Antibody Fv substitutions against a DUF7344 protein

The target was the DUF7344 domain-containing protein from Halorubellus sp. JP-L1.

Target sequence: MAVDLGESERYRLLADSTRRAVLTVLDDTAAPVALQSLARDAAAARYSSGDPPDEVVEQTTVALHHNHLPRLADAGLVEYDRDRKRVVDCSNEIAVL

Starting Fv, numbered sequentially along each chain: VH: EVQLVESGGGLVQPGGSLRLSCAASEFTISKYAMSWVRQAPGKGLEWVSVISRSGKTKYADSVKGRFTISRDNSKNTLYLQMNSLRAEDTGVYYCARYEDGGKMYWGQGTLVTVSS VL: DIQMTQSPSSLSASVGDRVTITCQASQDIDIYLNWYQQKPGKAPKLLIFDATKLHTGVPSRFSASGSGTDFTFTISSLQPEDIATYYCHQDAENPWTFGQGTRLEIK

This is the structural model for those sequences.
């Protein structure tokens, strides 16, 4: 999966703290990965204890499904299967954001 | 019919090296996440390593730094380079193709024995 | 890593018996839990995927339930050909991990 992002699009993708956490987790994982697992890891990355409450994980799951993963897919950075709720593949360009 | 054929197993001394091969037919290996799973004699299944469709790799902690997964797309073949082998690495090594729904297509395995 | 704890480690039952095997995940894995059957000298064979769904060609005596952390696998009426070791397997995240297995024997 190859992407070529303009400077403005890169800035907008990196503006959100949850989306930055997701990108960090995806850079350190090998797809495929399930939405719930990704959400837990992304929420953990934002918590100093690394053990986020279940409510935070659920809120993160909803935000990833409806907002962040669709945006990353539109940018060509992930292949997200909405029906299976699974990131099927990730672009190597995530590492250089 | 999808086929995965492992080879390269054998007897090796502790500290030695082996390279396992997994030849794939009837599908293109780079279109799927591919993994190695091992099984010690009389024991359960243990995941070893994965390579994603985009080439990102992950390893079990027990093999990290010693094993390297790779693929050669021109030969449609997956590899596992195993260095610094230990007795606990003994087992049957399966090549597996991941498909959605937890479906894994498995080869028949190749035996690796690490013994003095 | 997600640890999968399977119970029991072995069991013995008669033809026609109802057999139940359980699996616990160390964290919520939603429905990303699969059940495999492995006969001696053979590669594992998929029976159940997505926690509850029967794989194509698998007899209807096999079933499974659960979500989250607690999962159950059932053989409604044990047959002689069901002698095998059964594994739960999570594919929610890498490393995709297996339970330690349940060895099933027929009396």

All structures and binding effects were computed, not measured.

In the heavy-chain K58->F/Y98->L/G101->T mutant, the predicted interaction was preserved relative to the baseline, initially the starting Fv. Heavy-chain F58 spread over target D28, T29 and A30, and the heavy-chain T101 backbone hydrogen-bonded to target R84. The leucine lost tyrosine's contacts with target P32 and R86, so gains and losses may have cancelled.

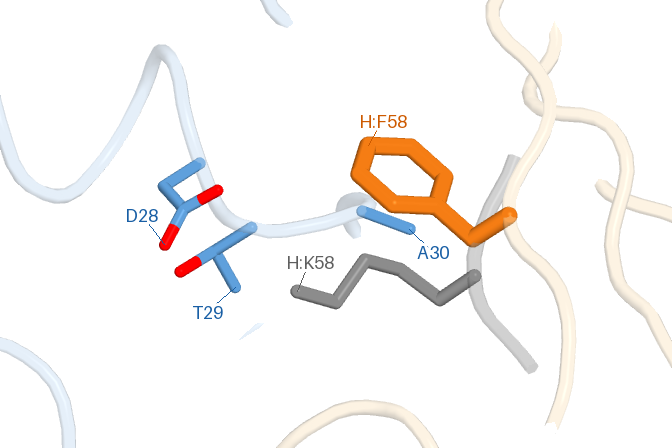
Heavy-chain K58->F, with the old side chain gray, the new one orange, and target D28, T29 and A30 blue. Only one of the repeated predictions is pictured each time, with dashes for its possible hydrogen bonds; some don't hold up in repeat predictions, and the text doesn't count them.

For heavy-chain K56->L/G101->W with light-chain D91->Q, the predicted change in binding was a decrease. Neutral replacements removed the salt bridges from heavy-chain K56 to target D27 and from light-chain D91 to target R86. A new hydrogen bond from the tryptophan's backbone to target R84 apparently did not compensate.

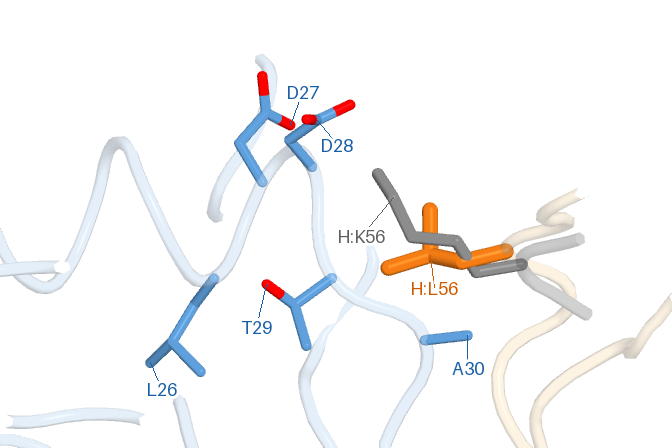
Heavy-chain K56->L beside target L26 through A30.

The light-chain D50->K mutant was predicted to be an equivalent binder. A salt bridge with target R84 became a like-charge pairing, but heavy-chain D100 formed its own bridge to that arginine, possibly covering the loss.

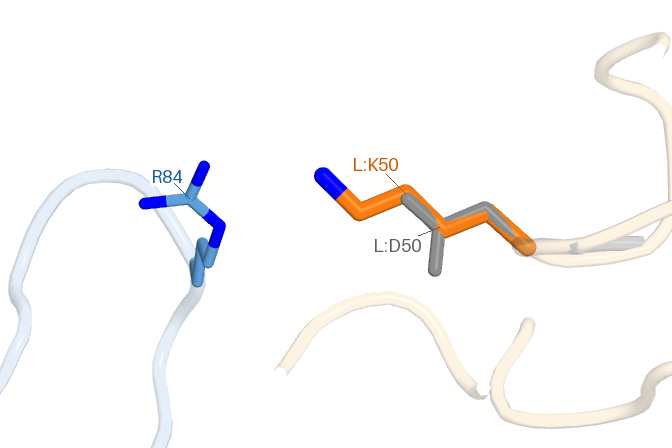
Light-chain D50->K beside target R84.

Swapping in heavy-chain S52->D/R53->K and light-chain A92->L left predicted binding near the baseline. The aspartate hydrogen-bonded to the target A31 backbone, and the lysine kept the salt bridge to target E79. The leucine added packing on target A34 and S37 while retaining the backbone bond to A34. Heavy-chain S54 lost its bonds to target D89, perhaps offsetting these gains.

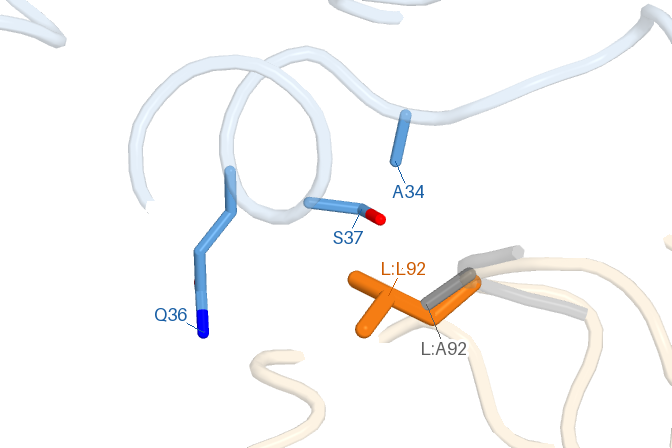
Light-chain A92->L with target A34, Q36 and S37.

In the mutant combining heavy-chain S54->A/K56->L with light-chain D91->E, the predicted interaction was weakened. Glutamate preserved the salt bridge to target R86. The likelier cost lay with the nonpolar replacements: the alanine lost serine's hydrogen bonds to target D89, C90 and N92, and the leucine lost lysine's hold on target D27.

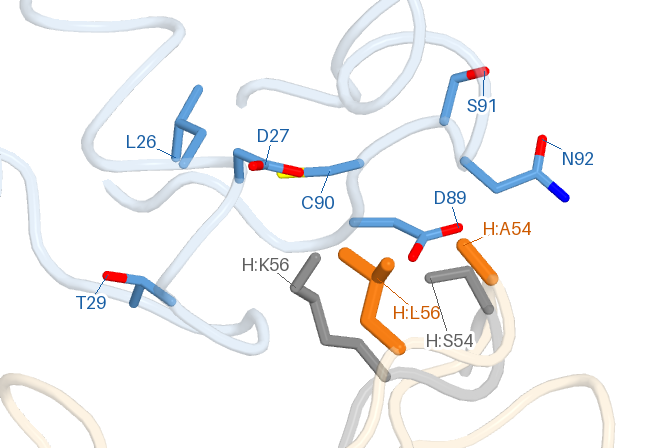
Heavy-chain S54->A/K56->L near target L26, D27, T29 and D89 through N92.

For heavy-chain A33->L, the computed change in binding was negligible. Leucine rested against target P32, which alanine had hardly reached, but heavy-chain S54 lost its hydrogen bonds to target D89.

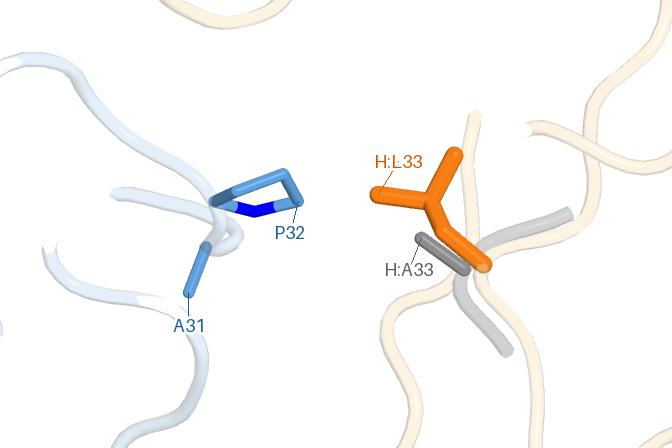
Heavy-chain A33->L beside target A31 and P32.

Heavy-chain S52->R with light-chain D50->E/D91->A was predicted to give a severely impaired binder. The complex could not be modelled reliably, leaving no new contacts to read. Arginine may have crowded the space near target A30 and A31, and alanine could not have kept the salt bridge to target R86.

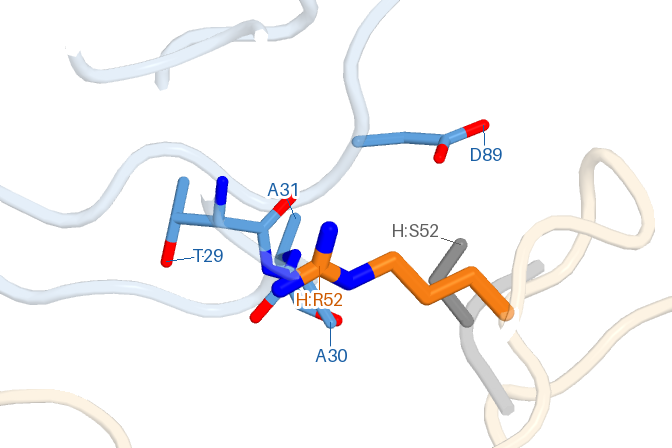
Heavy-chain S52->R laid onto the baseline pose, near target T29, A30, A31 and D89.

With heavy-chain G101->A swapped in, the Fv was expected to bind much like the baseline. Alanine, like glycine, only grazed target R84.

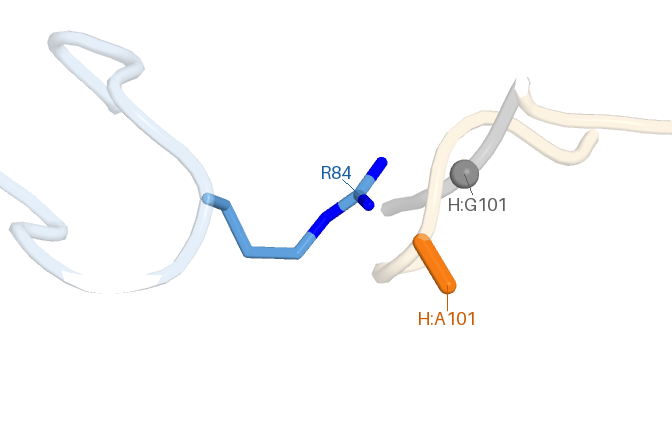
Heavy-chain G101->A beside target R84.

In the light-chain N94->F mutant, the predicted interaction was strengthened, and this design replaced the starting Fv as the baseline. Local contacts did not explain the gain: asparagine's hydrogen bond to the target A30 backbone disappeared, and phenylalanine found no consistent partner. Elsewhere, the heavy-chain D100 and G101 backbones bonded to target R84, and heavy-chain R53 switched its salt bridge from target E79 to D89, suggesting a shifted fit.

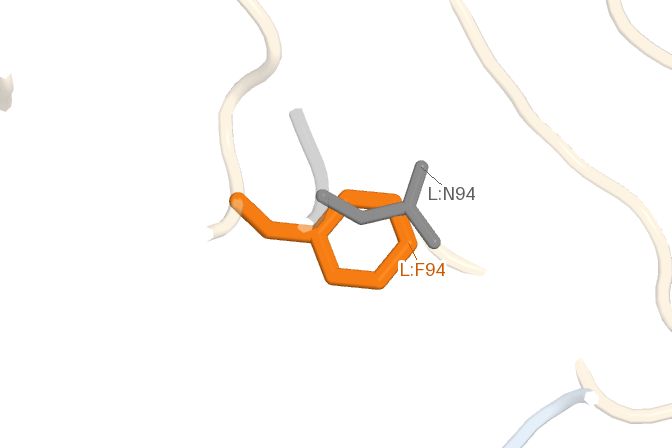
Light-chain N94->F, with the old binder laid onto the new pose and no target residue close enough to draw.

For heavy-chain S52->D with light-chain Y32->F, the predicted change in binding was an increase, and both substitutions joined the baseline. Aspartate kept the packing on target A30 and added a hydrogen bond to the target A31 backbone. Phenylalanine gave up tyrosine's bonds to the target L35 and K85 backbones but lay against target A34, R84 and R86.

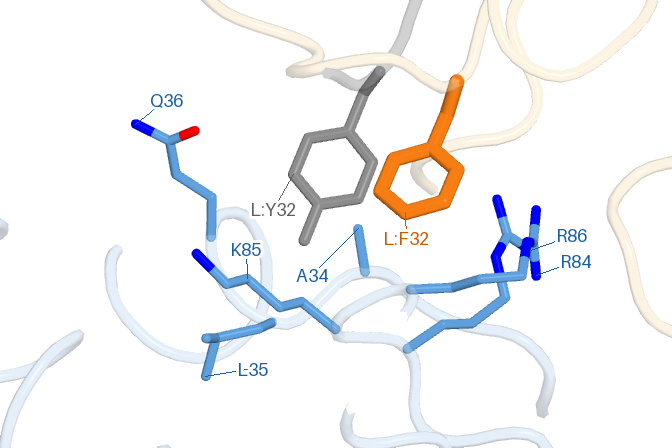
Light-chain Y32->F among target A34 through Q36 and R84 through R86.

The computed verdict on heavy-chain K56->R was an equivalent binder. Lysine had bonded to the backbones of target L26, D27 and T29; arginine kept L26 and reached target S91 and N92 instead. Either long hydrogen-bond donor seemed to suit this site.

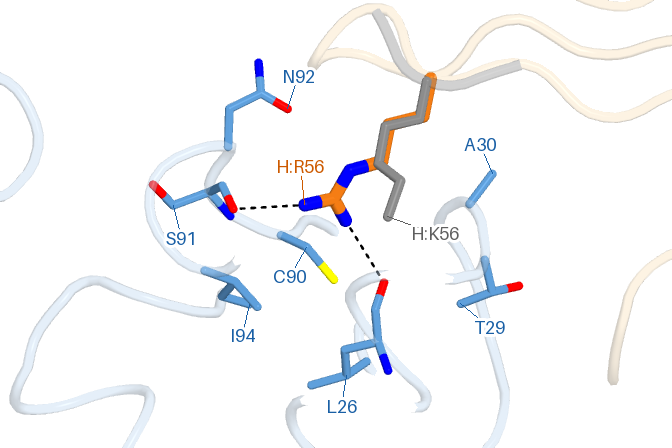
Heavy-chain K56->R near target L26, T29, A30, S91 and N92.

Swapping in heavy-chain D52->S produced a weaker predicted binder. The reversion lost the packing on target A30 and the hydrogen bond to the target A31 backbone. It isolated a contribution from aspartate, probably as an acceptor for a backbone NH, and aspartate stayed in the baseline.

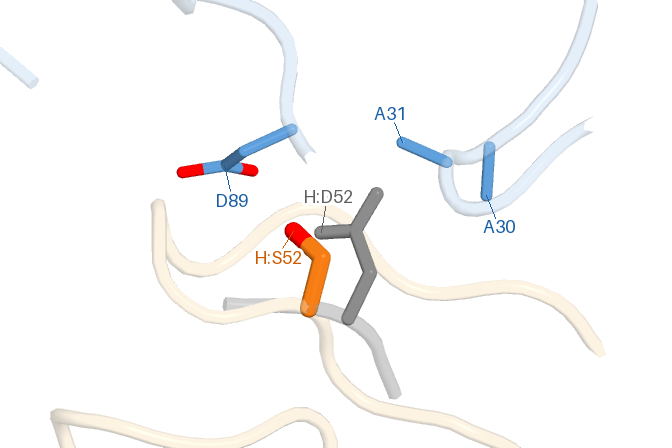
Heavy-chain D52->S with target A30, A31 and D89.

In the heavy-chain A33->T/R53->K/G101->S mutant, the modelled interaction was strengthened, and all three substitutions were carried forward. Threonine, offering a hydroxyl and a methyl, bonded to the target A31 backbone and packed against target P32, both barely within alanine's reach. The serine's backbone bonded to target R84. Lysine still touched target D89 but lost arginine's salt bridges to target E79 and D89. No single substitution could be credited.

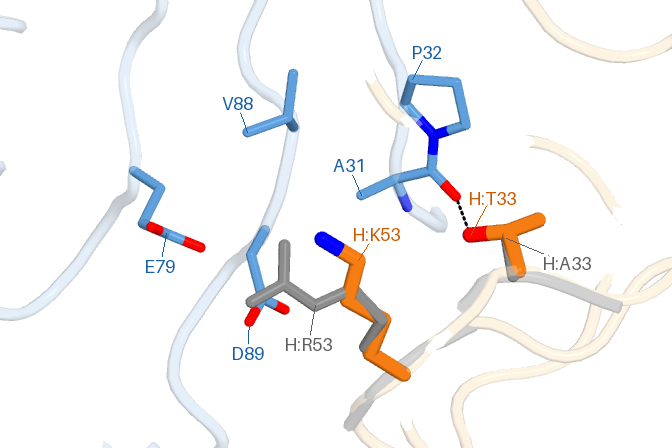
Heavy-chain A33->T/R53->K with target A31, P32, E79, V88 and D89.

For light-chain F94->L, the predicted change in binding was a decrease. In this baseline the phenylalanine covered target A30, A31 and P32, whereas leucine reached only A30, and light-chain W96 also lost target P32. This loop appeared to favor the broader aromatic surface.

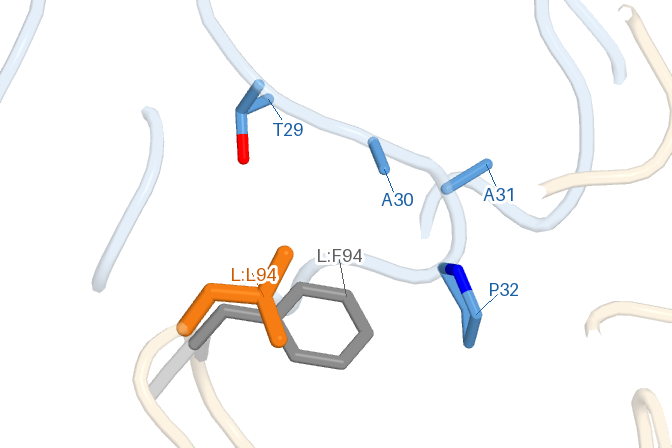
Light-chain F94->L beside target T29 through P32.

Heavy-chain D52->N with light-chain F32->S/A92->P was predicted to give a greatly impaired binder. No dependable pose emerged, so any cause was conjecture. Proline lacks the NH that may have supported the backbone bond to target A34, serine removed the ring lying against target A34, R84 and R86, and asparagine may have bonded less well to target A31.

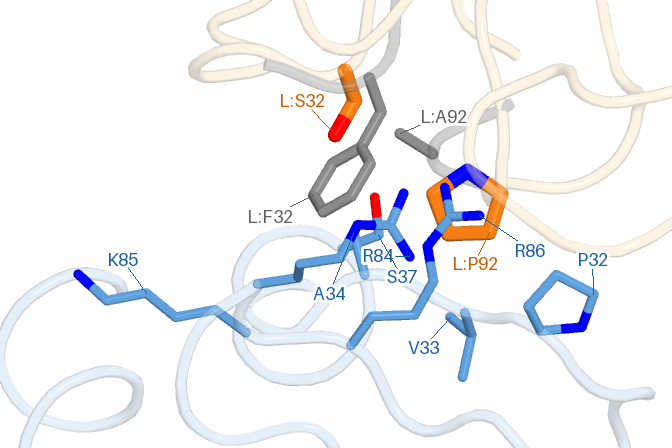
Light-chain F32->S/A92->P laid onto the baseline pose, near target P32 through A34, S37 and R84 through R86.

Swapping in heavy-chain D100->K and light-chain E93->D gave a weaker predicted binder, even though lysine turned a like-charge pairing with target E79 into a salt bridge. The shorter light-chain aspartate lost the hydrogen bond to target S37 and sat near the negative target D41. Heavy-chain K56 and K58 also lost bonds to the target T29 and D28 backbones. Together these costs may have outweighed the gain.

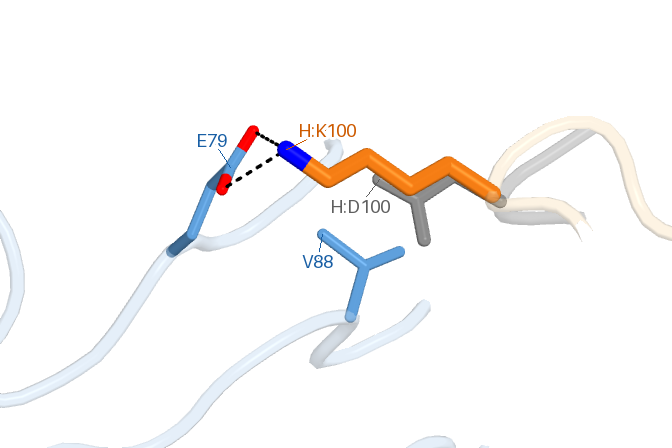
Heavy-chain D100->K beside target E79 and V88.

In the light-chain I31->E/A92->L mutant, the predicted interaction was sharply weakened. Neither isoleucine nor glutamate made a lasting target contact, while leucine touched target S37 and lost the backbone bond to target A34. The same leucine had kept that bond in an earlier, neutral mutant, so its effect may have depended on context, or the glutamate may have acted indirectly.

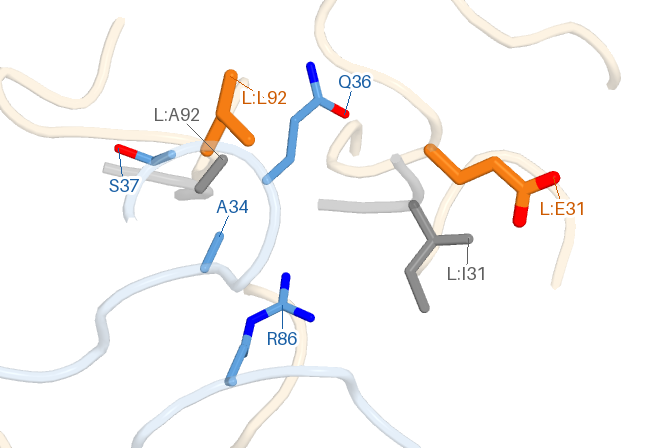
Light-chain I31->E/A92->L with target A34, Q36, S37 and R86.

For light-chain F32->P, the computed change in binding was a decrease. Proline scarcely reached the surface that phenylalanine had covered on target A34, R84 and R86, and heavy-chain Y98 lost its hydrogen bond to target R86. New light-chain salt bridges to target K85 and R86 apparently could not replace the ring.

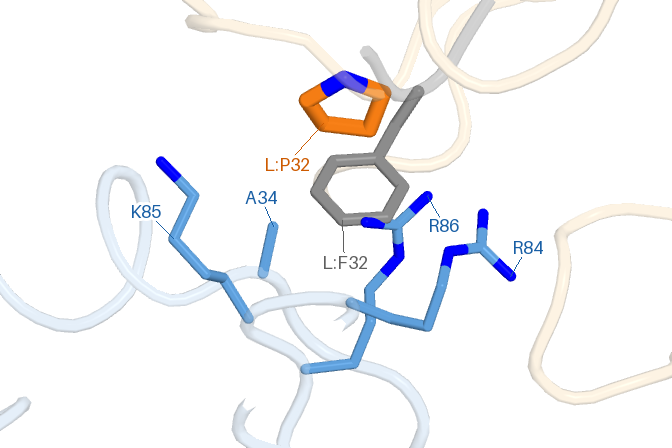
Light-chain F32->P with target A34 and R84 through R86.

The best design carried heavy-chain A33->T/S52->D/R53->K/G101->S and light-chain Y32->F/N94->F. It was predicted to bind far better than the starting Fv, with a confidently modelled interface.

Final Fv: VH: EVQLVESGGGLVQPGGSLRLSCAASEFTISKYTMSWVRQAPGKGLEWVSVIDKSGKTKYADSVKGRFTISRDNSKNTLYLQMNSLRAEDTGVYYCARYEDSGKMYWGQGTLVTVSS VL: DIQMTQSPSSLSASVGDRVTITCQASQDIDIFLNWYQQKPGKAPKLLIFDATKLHTGVPSRFSASGSGTDFTFTISSLQPEDIATYYCHQDAEFPWTFGQGTRLEIK

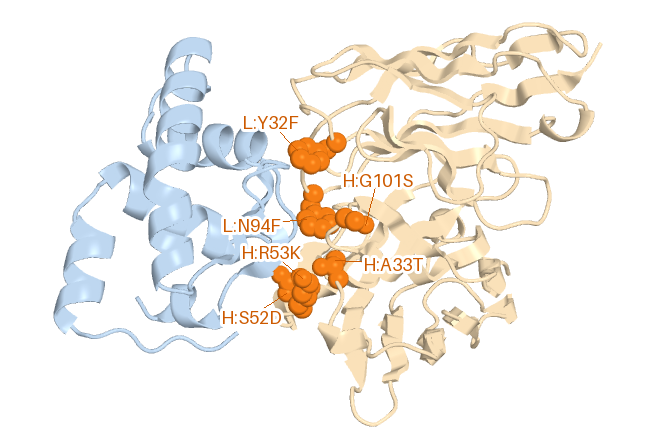
The final complex, with the target pale blue, the binder pale orange and side chains that differ from the start as orange spheres.

Overall, the predictions favored gripping the target A30 to P32 loop with aromatic packing and hydrogen bonds to its backbone. Single substitutions supported phenylalanine at light-chain 94 and aspartate at heavy-chain 52, while threonine at heavy-chain 33 was tested only in combination. Against target A34, R84 and R86, they favored an aromatic ring at light-chain 32.

Less directly, the predictions favored an acid at light-chain 91 facing target R86, an intact backbone bond from light-chain 92 to target A34, glutamate at light-chain 93, a small polar residue at heavy-chain 54, and lysine or arginine at heavy-chain 56. They disfavored losing either phenylalanine ring or returning heavy-chain 52 to serine, along with combinations that put arginine at heavy-chain 52, leucine at heavy-chain 56, a neutral residue at light-chain 91 or proline at light-chain 92. New salt bridges did not reliably make up for lost packing or hydrogen bonds.